The target is SSU ribosomal protein S30P, or sigma 54 modulation protein, from Gammaproteobacteria: MIIDITSKSIDITPTIRERIENRFAKLEKPQIPLIKPQVIITREKQDYKVEAKIGVPNGQLFASEQHEDLYAAINGLGHKLERQLRRHHTKPITERVDSSLDVNQSASSNL

The starting binder is a 118-residue nanobody: QVQLVESGGGLVQAGGSLRLSCAASGSVSSISAMGWYRQAPGKERELVAAIYTTDGDTYYADSVKGRFTISRDNAKNTVYLQMNSLKPEDTAVYYCAAERRRTFEDYWGQGTQVTVSS

Predicted complex (target, then binder):
Amino acid sequence: MIIDITSKSIDITPTIRERIENRFAKLEKPQIPLIKPQVIITREKQDYKVEAKIGVPNGQLFASEQHEDLYAAINGLGHKLERQLRRHHTKPITERVDSSLDVNQSASSNL
Amino acid sequence: QVQLVESGGGLVQAGGSLRLSCAASGSVSSISAMGWYRQAPGKERELVAAIYTTDGDTYYADSVKGRFTISRDNAKNTVYLQMNSLKPEDTAVYYCAAERRRTFEDYWGQGTQVTVSS
């Protein structure tokens, strides 16, 4: 799998690249191809922030994780993406959007 | 600094086995990963196997999966590469590498020659 891995704050070494590629390979399923996955790594003081953007059929996934150990952050990122992929596969649309976008709940219907 | 001492290389017939060792000393508490690279004449150095100290997870290059096993003795700060079913294509200088936790700078061993004859 080809993953676009970038950082302005650290050099992406072979051990970092292979760890990310191995973690993302565990996410792949025959029915859900991963489209142009991108990972951005940022060093913030004592932590590493890892962010991912992945295309999937009929959608996109975003996840972010932060940890003082880069490899722990990558592992946590993988877990978040795995959960999102599970939800996208089973019920990708109806559960997520409608309940979080309500603006006027008091709709006074009298029934 | 970290010093790396490799051992276990040598000459072996195809189908044979070797076990490489790499002992780390010095500022070893800051190592985030250890592993093995190899370089054949006229080829680029490639990562063969790695073990990550955070969780003990491992990496193997496709060319060695199922034949090579990396392991670590945490108490001795030593990694081992068990190389089974060796092929002439595995002939290379094998380098131990240790990755520094915060900078991801690699420390390198001197290299040990592995030669696999037909």
């Amino acid at each position: 799998m080809i993953i676009d891995i970038t950082s302005k704050s650290i050099d992406i070494t072979p051990t970092i690249r292979e760890r990310i590629e191995n973690r993302f390979a565990k996410l792949e399923k025959p029915q859900i191809p991963l489209i142009k996955p991108q990972v951005i790594i940022t060093r913030e003081k004592q932590d590493y922030k890892v962010e991912a953007k992945i295309g999937v059929p009929n959608g996109q996934l975003f996840a972010s994780e932060q940890h003082e150990d880069l490899y722990a952050a990558i592992n946590g990122l993988g877990h978040k993406l795995e959960r999102q992929l599970r939800r996208h596969h089973t019920k990708p649309i109806t559960e997520r959007v409608d309940s979080s976008l309500d603006v006027n709940q008091s709709a006074s219907s009298n029934l | 600094q970290v010093q790396l001492v490799e051992s276990g290389g040598g000459l072996v017939q195809a189908g044979g086995s070797l076990r490489l060792s790499c002992a780390a000393s010095g500022s070893v508490s800051s190592i985030s990963a250890m592993g093995w690279y190899r370089q054949a004449p006229g080829k680029e150095r490639e990562l063969v196997a790695a073990i990550y100290t955070t969780d003990g997870d491992t990496y193997y290059a496709d060319s060695v999966k199922g034949r090579f096993t990396i392991s670590r003795d945490n108490a001795k700060n030593t990694v081992y590469l068990q190389m089974n079913s060796l092929k002439p294509e595995d002939t290379a200088v094998y380098y131990c590498a240790a990755e520094r936790r915060r900078t991801f700078e690699d420390y390198w061993g001197q290299g040990t020659q592995v030669t696999v004859s037909s």

The site combines a helical stretch of the target, running from Pro14 through Arg19, with a second patch around Asp69, Leu70 and Tyr71 and the nearby Ile10 and Tyr48. The nanobody meets it with its three CDR loops and two framework residues. Numbering runs sequentially along each chain and follows no antibody scheme. All structures and binding outcomes here are computed, not measured. Each variant is made from the best design so far, the baseline, and compared with it.

The first variant combines Thr54 to Ser in CDR2 with Arg100 to Leu in CDR3. Thr54 hydrogen-bonds to target Asp69 and rests against Ala72, while Arg100 has no stable partner on the target. For this pair, predicted binding is far lower. The binder can no longer be placed reliably, and the two replacements' effects cannot be separated.

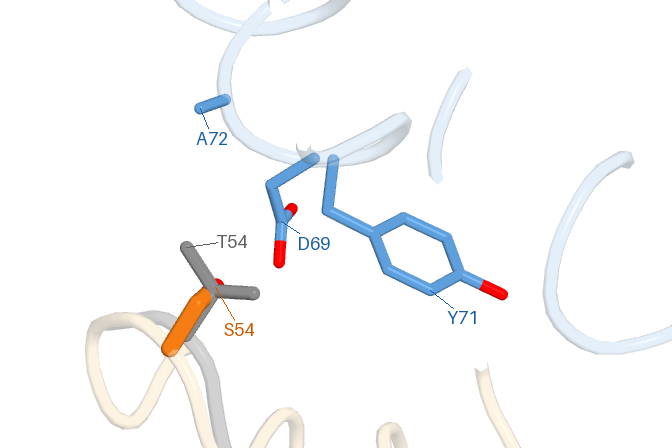
Thr54 to Ser, overlaid on the baseline pose near target Asp69, Tyr71 and Ala72, with the old side chain gray, the new one orange and target residues blue. Throughout, dashed lines are the polar contacts of just the one model drawn; some don't hold up in repeat predictions, and the text doesn't count them.

Thr103 to Ile changes a CDR3 residue that makes no lasting target contact. The modeling suggests that this greatly loosens binding. No dependable pose emerges, a result the threonine's contacts don't explain.

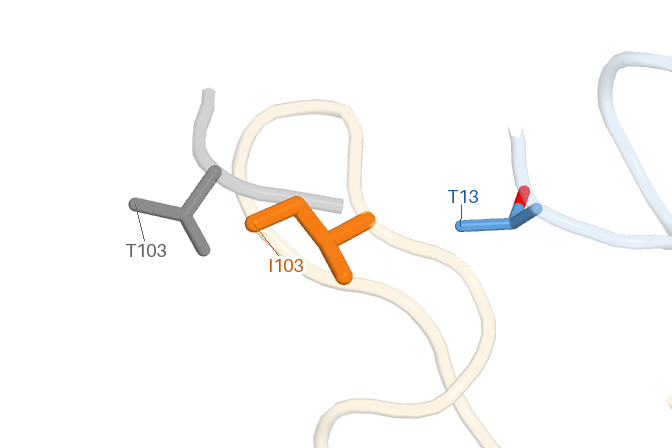
Thr103 to Ile, overlaid on the baseline pose beside target Thr13.

Thr54 to Ser returns, now with Phe104 to Pro. Thr54 touches target Asp69 and Ala72, and the Phe104 ring in CDR3 sits among target Ile10, Ile16, Tyr48 and Leu70. The predicted call is worse. Ser54 keeps only Ala72, Pro104 just grazes Tyr48, and binder Arg102 loses its hydrogen bonds to the backbone of target Gln46 and Glu68, though some contacts form elsewhere. Vacating the hydrophobic patch is a plausible cost, but the serine may contribute too.

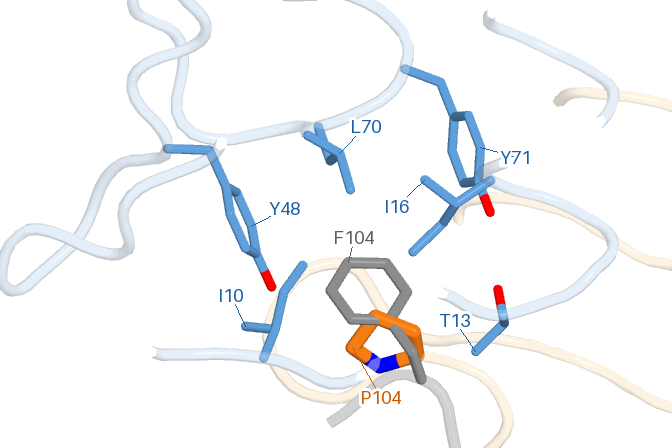
Phe104 to Pro, with target Ile10, Ile16, Tyr48 and Leu70.

Arg102 to Trp replaces the CDR3 side chain that bonds to the backbone of target Gln46 and Glu68, at a position whose own backbone bonds to target Tyr48. Against the baseline, the variant ranks far lower for predicted binding, and its placement is uncertain. A rigid indole probably cannot mimic arginine's reach and its several hydrogen-bond donors.

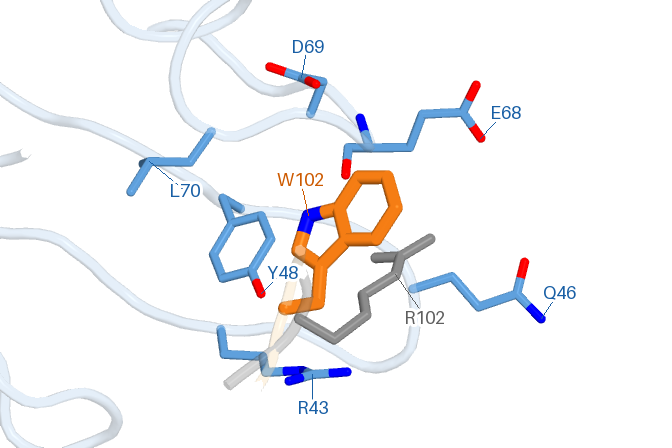
Arg102 to Trp, overlaid on the baseline pose near target Gln46, Tyr48 and Glu68.

Arg102 to Tyr with Phe104 to Leu alters both that hydrogen-bonding residue and the ring in the hydrophobic patch. Predicted binding goes down sharply, leaving no trustworthy picture of the complex. Either replacement, or both, could be unsettling CDR3.

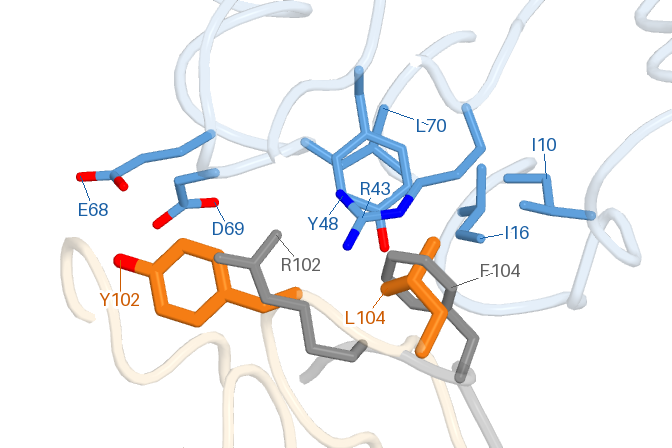
Arg102 to Tyr and Phe104 to Leu, with target Ile10, Ile16, Tyr48, Glu68 and Leu70.

Next come Ser32 to Tyr in CDR1 and Asp57 to Trp in CDR2. Ser32 lies against target Tyr71, and Asp57 only brushes target Arg19 and Lys26. The pair is a large loss for predicted binding, and the binder finds no clear position. Both new side chains are much bigger, so crowding at either spot is possible.

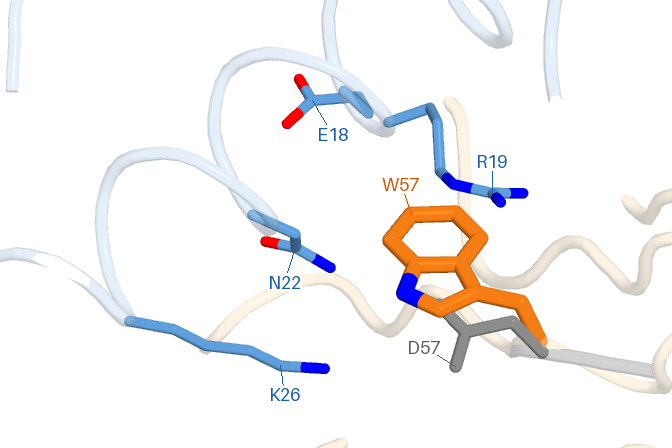
Asp57 to Trp, overlaid on the baseline pose near target Arg19, Asn22 and Lys26.

Phe104 to Lys puts a flexible, charged chain where the ring meets target Ile10, Ile16, Tyr48 and Leu70. For this replacement, computed binding is much lower. There is no reliable pose to inspect, but a charge is likely to be costly among such nonpolar neighbors.

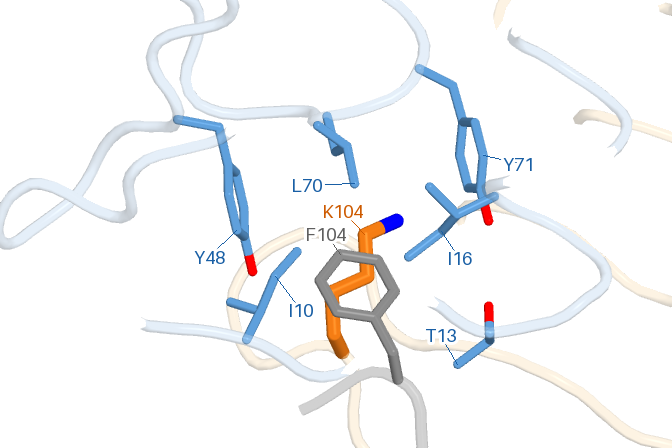
Phe104 to Lys, with target Ile10, Ile16, Tyr48 and Leu70.

Asp57 to Tyr changes only the residue that skims target Arg19 and Lys26. The modeling suggests much looser binding than the baseline's, with the complex left unresolved. Trading a small acid for a neutral ring may be a poor match for this positively charged stretch of helix.

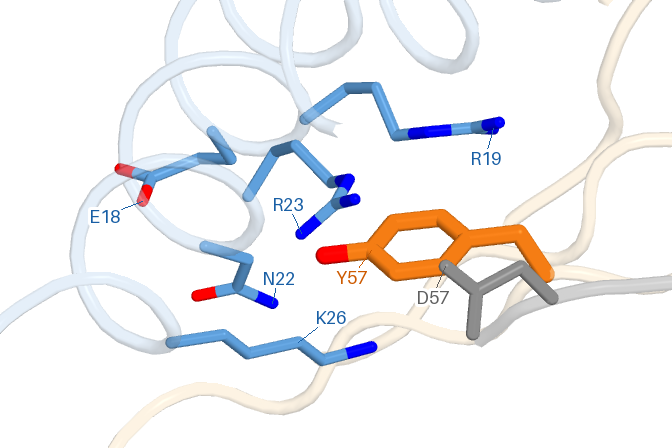
Asp57 to Tyr, overlaid on the baseline pose near target Arg19, Arg23 and Lys26.

Asp55 to Thr, also in CDR2, replaces a residue that forms a salt bridge with target Arg19. The predicted call is far worse. No convincing arrangement of the two proteins remains. Threonine cannot supply the negative charge, which suggests that the bridge helps hold the loop in place.

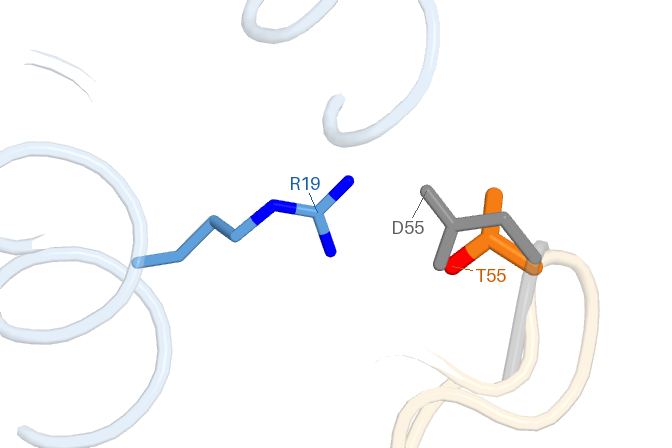
Asp55 to Thr, overlaid on the baseline pose beside target Arg19.

Thr54 to Lys brings a positive charge to the position touching target Asp69 and Ala72. Compared with the baseline, it ranks far lower for predicted binding and cannot be positioned with confidence. Despite the nearby acid, lysine may simply be too long for the space.

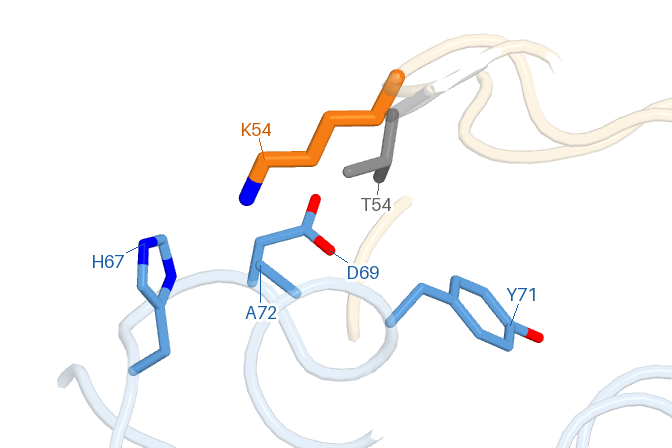
Thr54 to Lys, overlaid on the baseline pose near target Asp69, Tyr71 and Ala72.

Thr54 to Val keeps the branched shape but swaps the hydroxyl, a hydrogen-bond partner for target Asp69, for a methyl. Predicted binding goes up, and this variant becomes the baseline. Val54 nestles against target Asp69 and Tyr71, giving up the hydrogen bond and the Ala72 contact. A compact fit seems to matter more here than polar pairing.

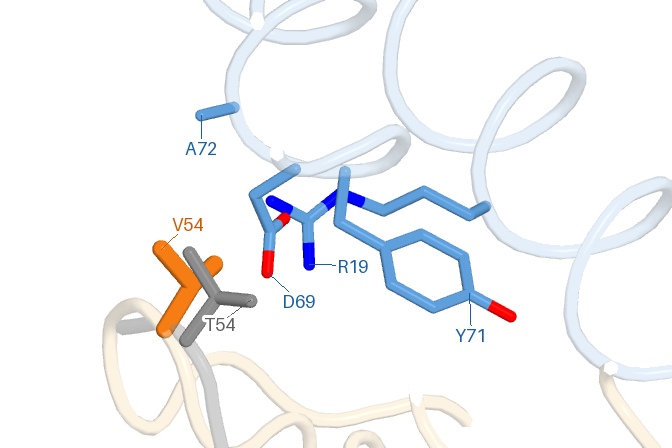
Thr54 to Val, with target Asp69, Tyr71 and Ala72.

With Val54 in place, Thr103 to Ile is tried alongside Asp106 to Leu. Neither original CDR3 residue holds a consistent target contact. The pair is a gain for predicted binding, and both replacements carry forward. Ile103 makes a backbone-to-backbone hydrogen bond with target Asp11, and Leu106 leans on target Thr13. Binder Ala33 and Glu99 settle against target Thr15 and Thr13 respectively, while hydrogen bonds from binder Asp55 to target Asn75 and from the Arg102 backbone to target Arg43 disappear. Since Ile103 alone fared badly on the starting design, its effect probably depends on Leu106, Val54 or both.

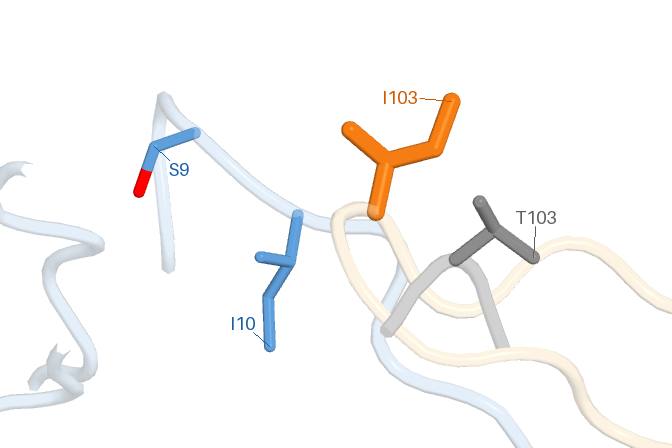
Thr103 to Ile, with target Ser9 and Ile10.

Another variant joins Tyr52 to Val in CDR2 with Glu99 to Asp in CDR3. Tyr52 hydrogen-bonds to the backbone of target Thr15 and lies against Thr15, Arg19 and Tyr71. Glu99 hydrogen-bonds to target Thr13, Thr15 and Tyr71. For this pair, expected binding is far lower, with no well-defined pose. The shorter side chains may fail to span the two parts of the site, though neither is tested alone.

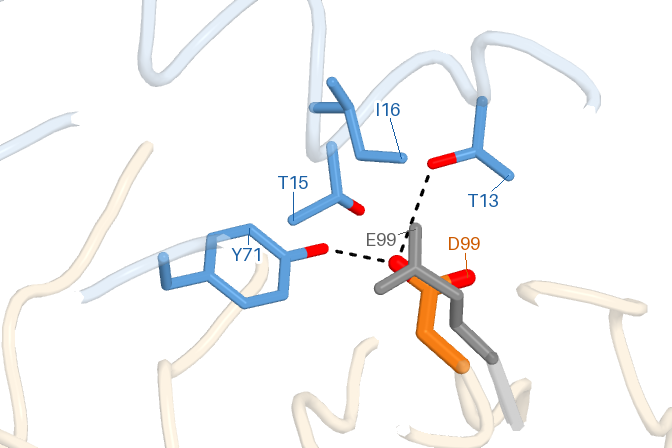
Glu99 to Asp, with target Thr13, Thr15 and Tyr71.

Ser32 to Ile comes with Tyr59 to Arg. In this baseline Ser32 makes only glancing contact with target Tyr71, while Tyr59 in CDR2 rests on target Glu18. The modeling suggests that the pair loosens binding severely. The binder's placement becomes unreliable, so nothing shows whether arginine pairs with the glutamate or which replacement is responsible.

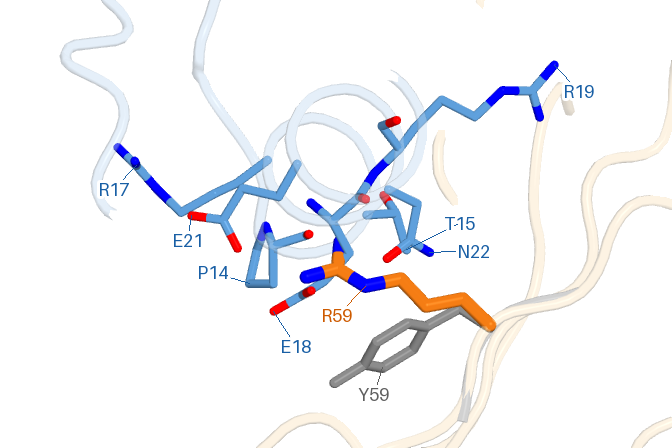
Tyr59 to Arg, overlaid on the baseline pose near target Thr15, Glu18 and Arg19.

Tyr59 to Leu exchanges the ring on target Glu18 for a branched aliphatic group. The predicted call is worse. Leu59 still reaches Glu18 and adds target Thr15, binder Asp57 gains a salt bridge with target Arg23, and binder Ala33 parts from Thr15. These contacts don't readily explain the drop, although a flat ring may cover the helix better.

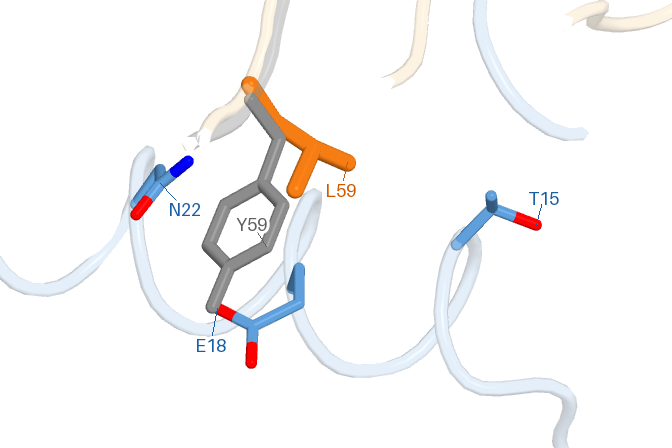
Tyr59 to Leu, with target Thr15, Glu18 and Asn22.

Phe104 to Leu, now by itself, keeps a nonpolar side chain at the position touching target Ile10, Ile16, Tyr48 and Leu70. Against the baseline, it ranks lower for predicted binding. Leucine retains Ile10 and Tyr48 but misses Ile16 and Leu70, and binder Ile103 loses its backbone bond to target Asp11. Contacts appear elsewhere with target Tyr71 and Glu18, yet leucine seems too small to fill the patch.

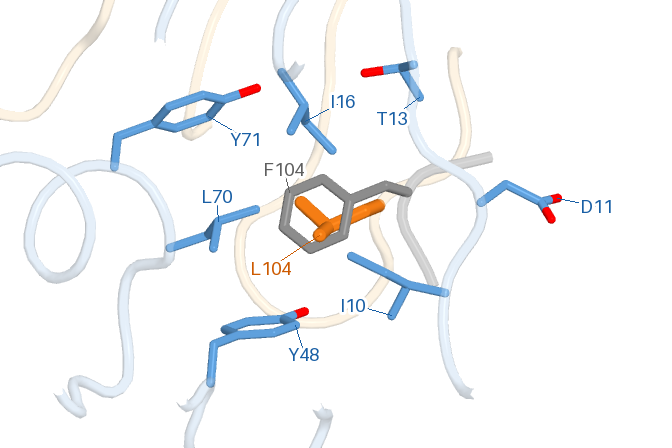
Phe104 to Leu, with target Ile10, Asp11, Ile16, Tyr48 and Leu70.

Asp57 to Glu lengthens by one carbon an acid that only just reaches target Arg19. Predicted binding goes up, and the replacement is kept. Glu57 lies along Arg19 and forms salt bridges with both it and target Arg23. The extra length likely brings the charge within range, something the neutral rings tried here could not offer.

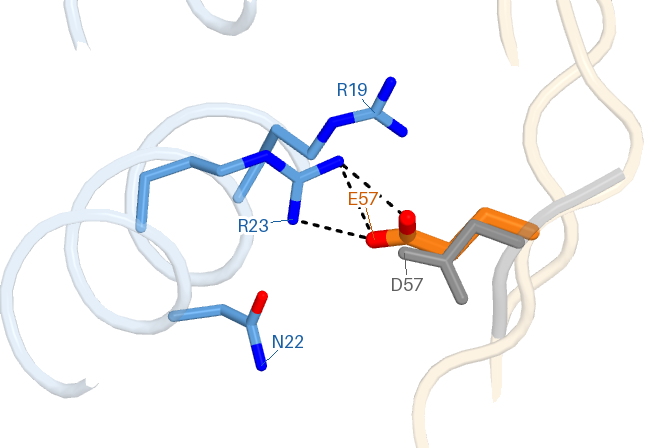
Asp57 to Glu, with target Arg19, Asn22 and Arg23.

The best design overall carries Thr54 to Val, Asp57 to Glu, Thr103 to Ile and Asp106 to Leu. Its predicted binding is far better than the starting design's, and its interface is modeled with confidence.

Its sequence is: QVQLVESGGGLVQAGGSLRLSCAASGSVSSISAMGWYRQAPGKERELVAAIYTVDGETYYADSVKGRFTISRDNAKNTVYLQMNSLKPEDTAVYYCAAERRRIFELYWGQGTQVTVSS

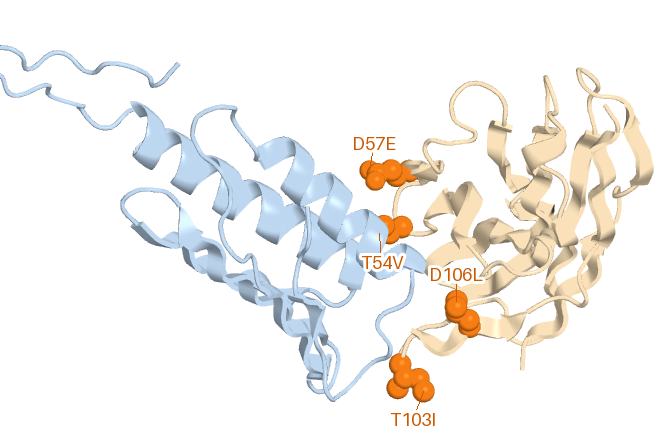
The whole final complex, with the target pale blue, the binder pale orange and side chains that differ from the start as orange spheres.

Against this target, the predictions favor an aromatic ring at binder position 104, filling the patch formed by target Ile10, Ile16, Tyr48 and Leu70. They also favor acids facing the helix's arginines, with Asp55 meeting target Arg19 and the longer Glu57 reaching both Arg19 and Arg23. Position 54 does best with a compact, nonpolar valine, while Tyr59 is preferred to leucine and Arg102 to tryptophan. Ile103 and Leu106 are favored as a pair, alongside Val54.

Binder Tyr52 and Glu99 link target Thr15 to Tyr71 and look worth keeping, though they are only changed together. The Arg101 salt bridge to target Asp69 and the framework contacts of Tyr37 and Leu47 with target Pro14 persist but are untested. The predictions argue against shrinking or charging position 104, removing the acid at 55, putting a long positive side chain at 54, or placing bulky aromatics at 57 or 102.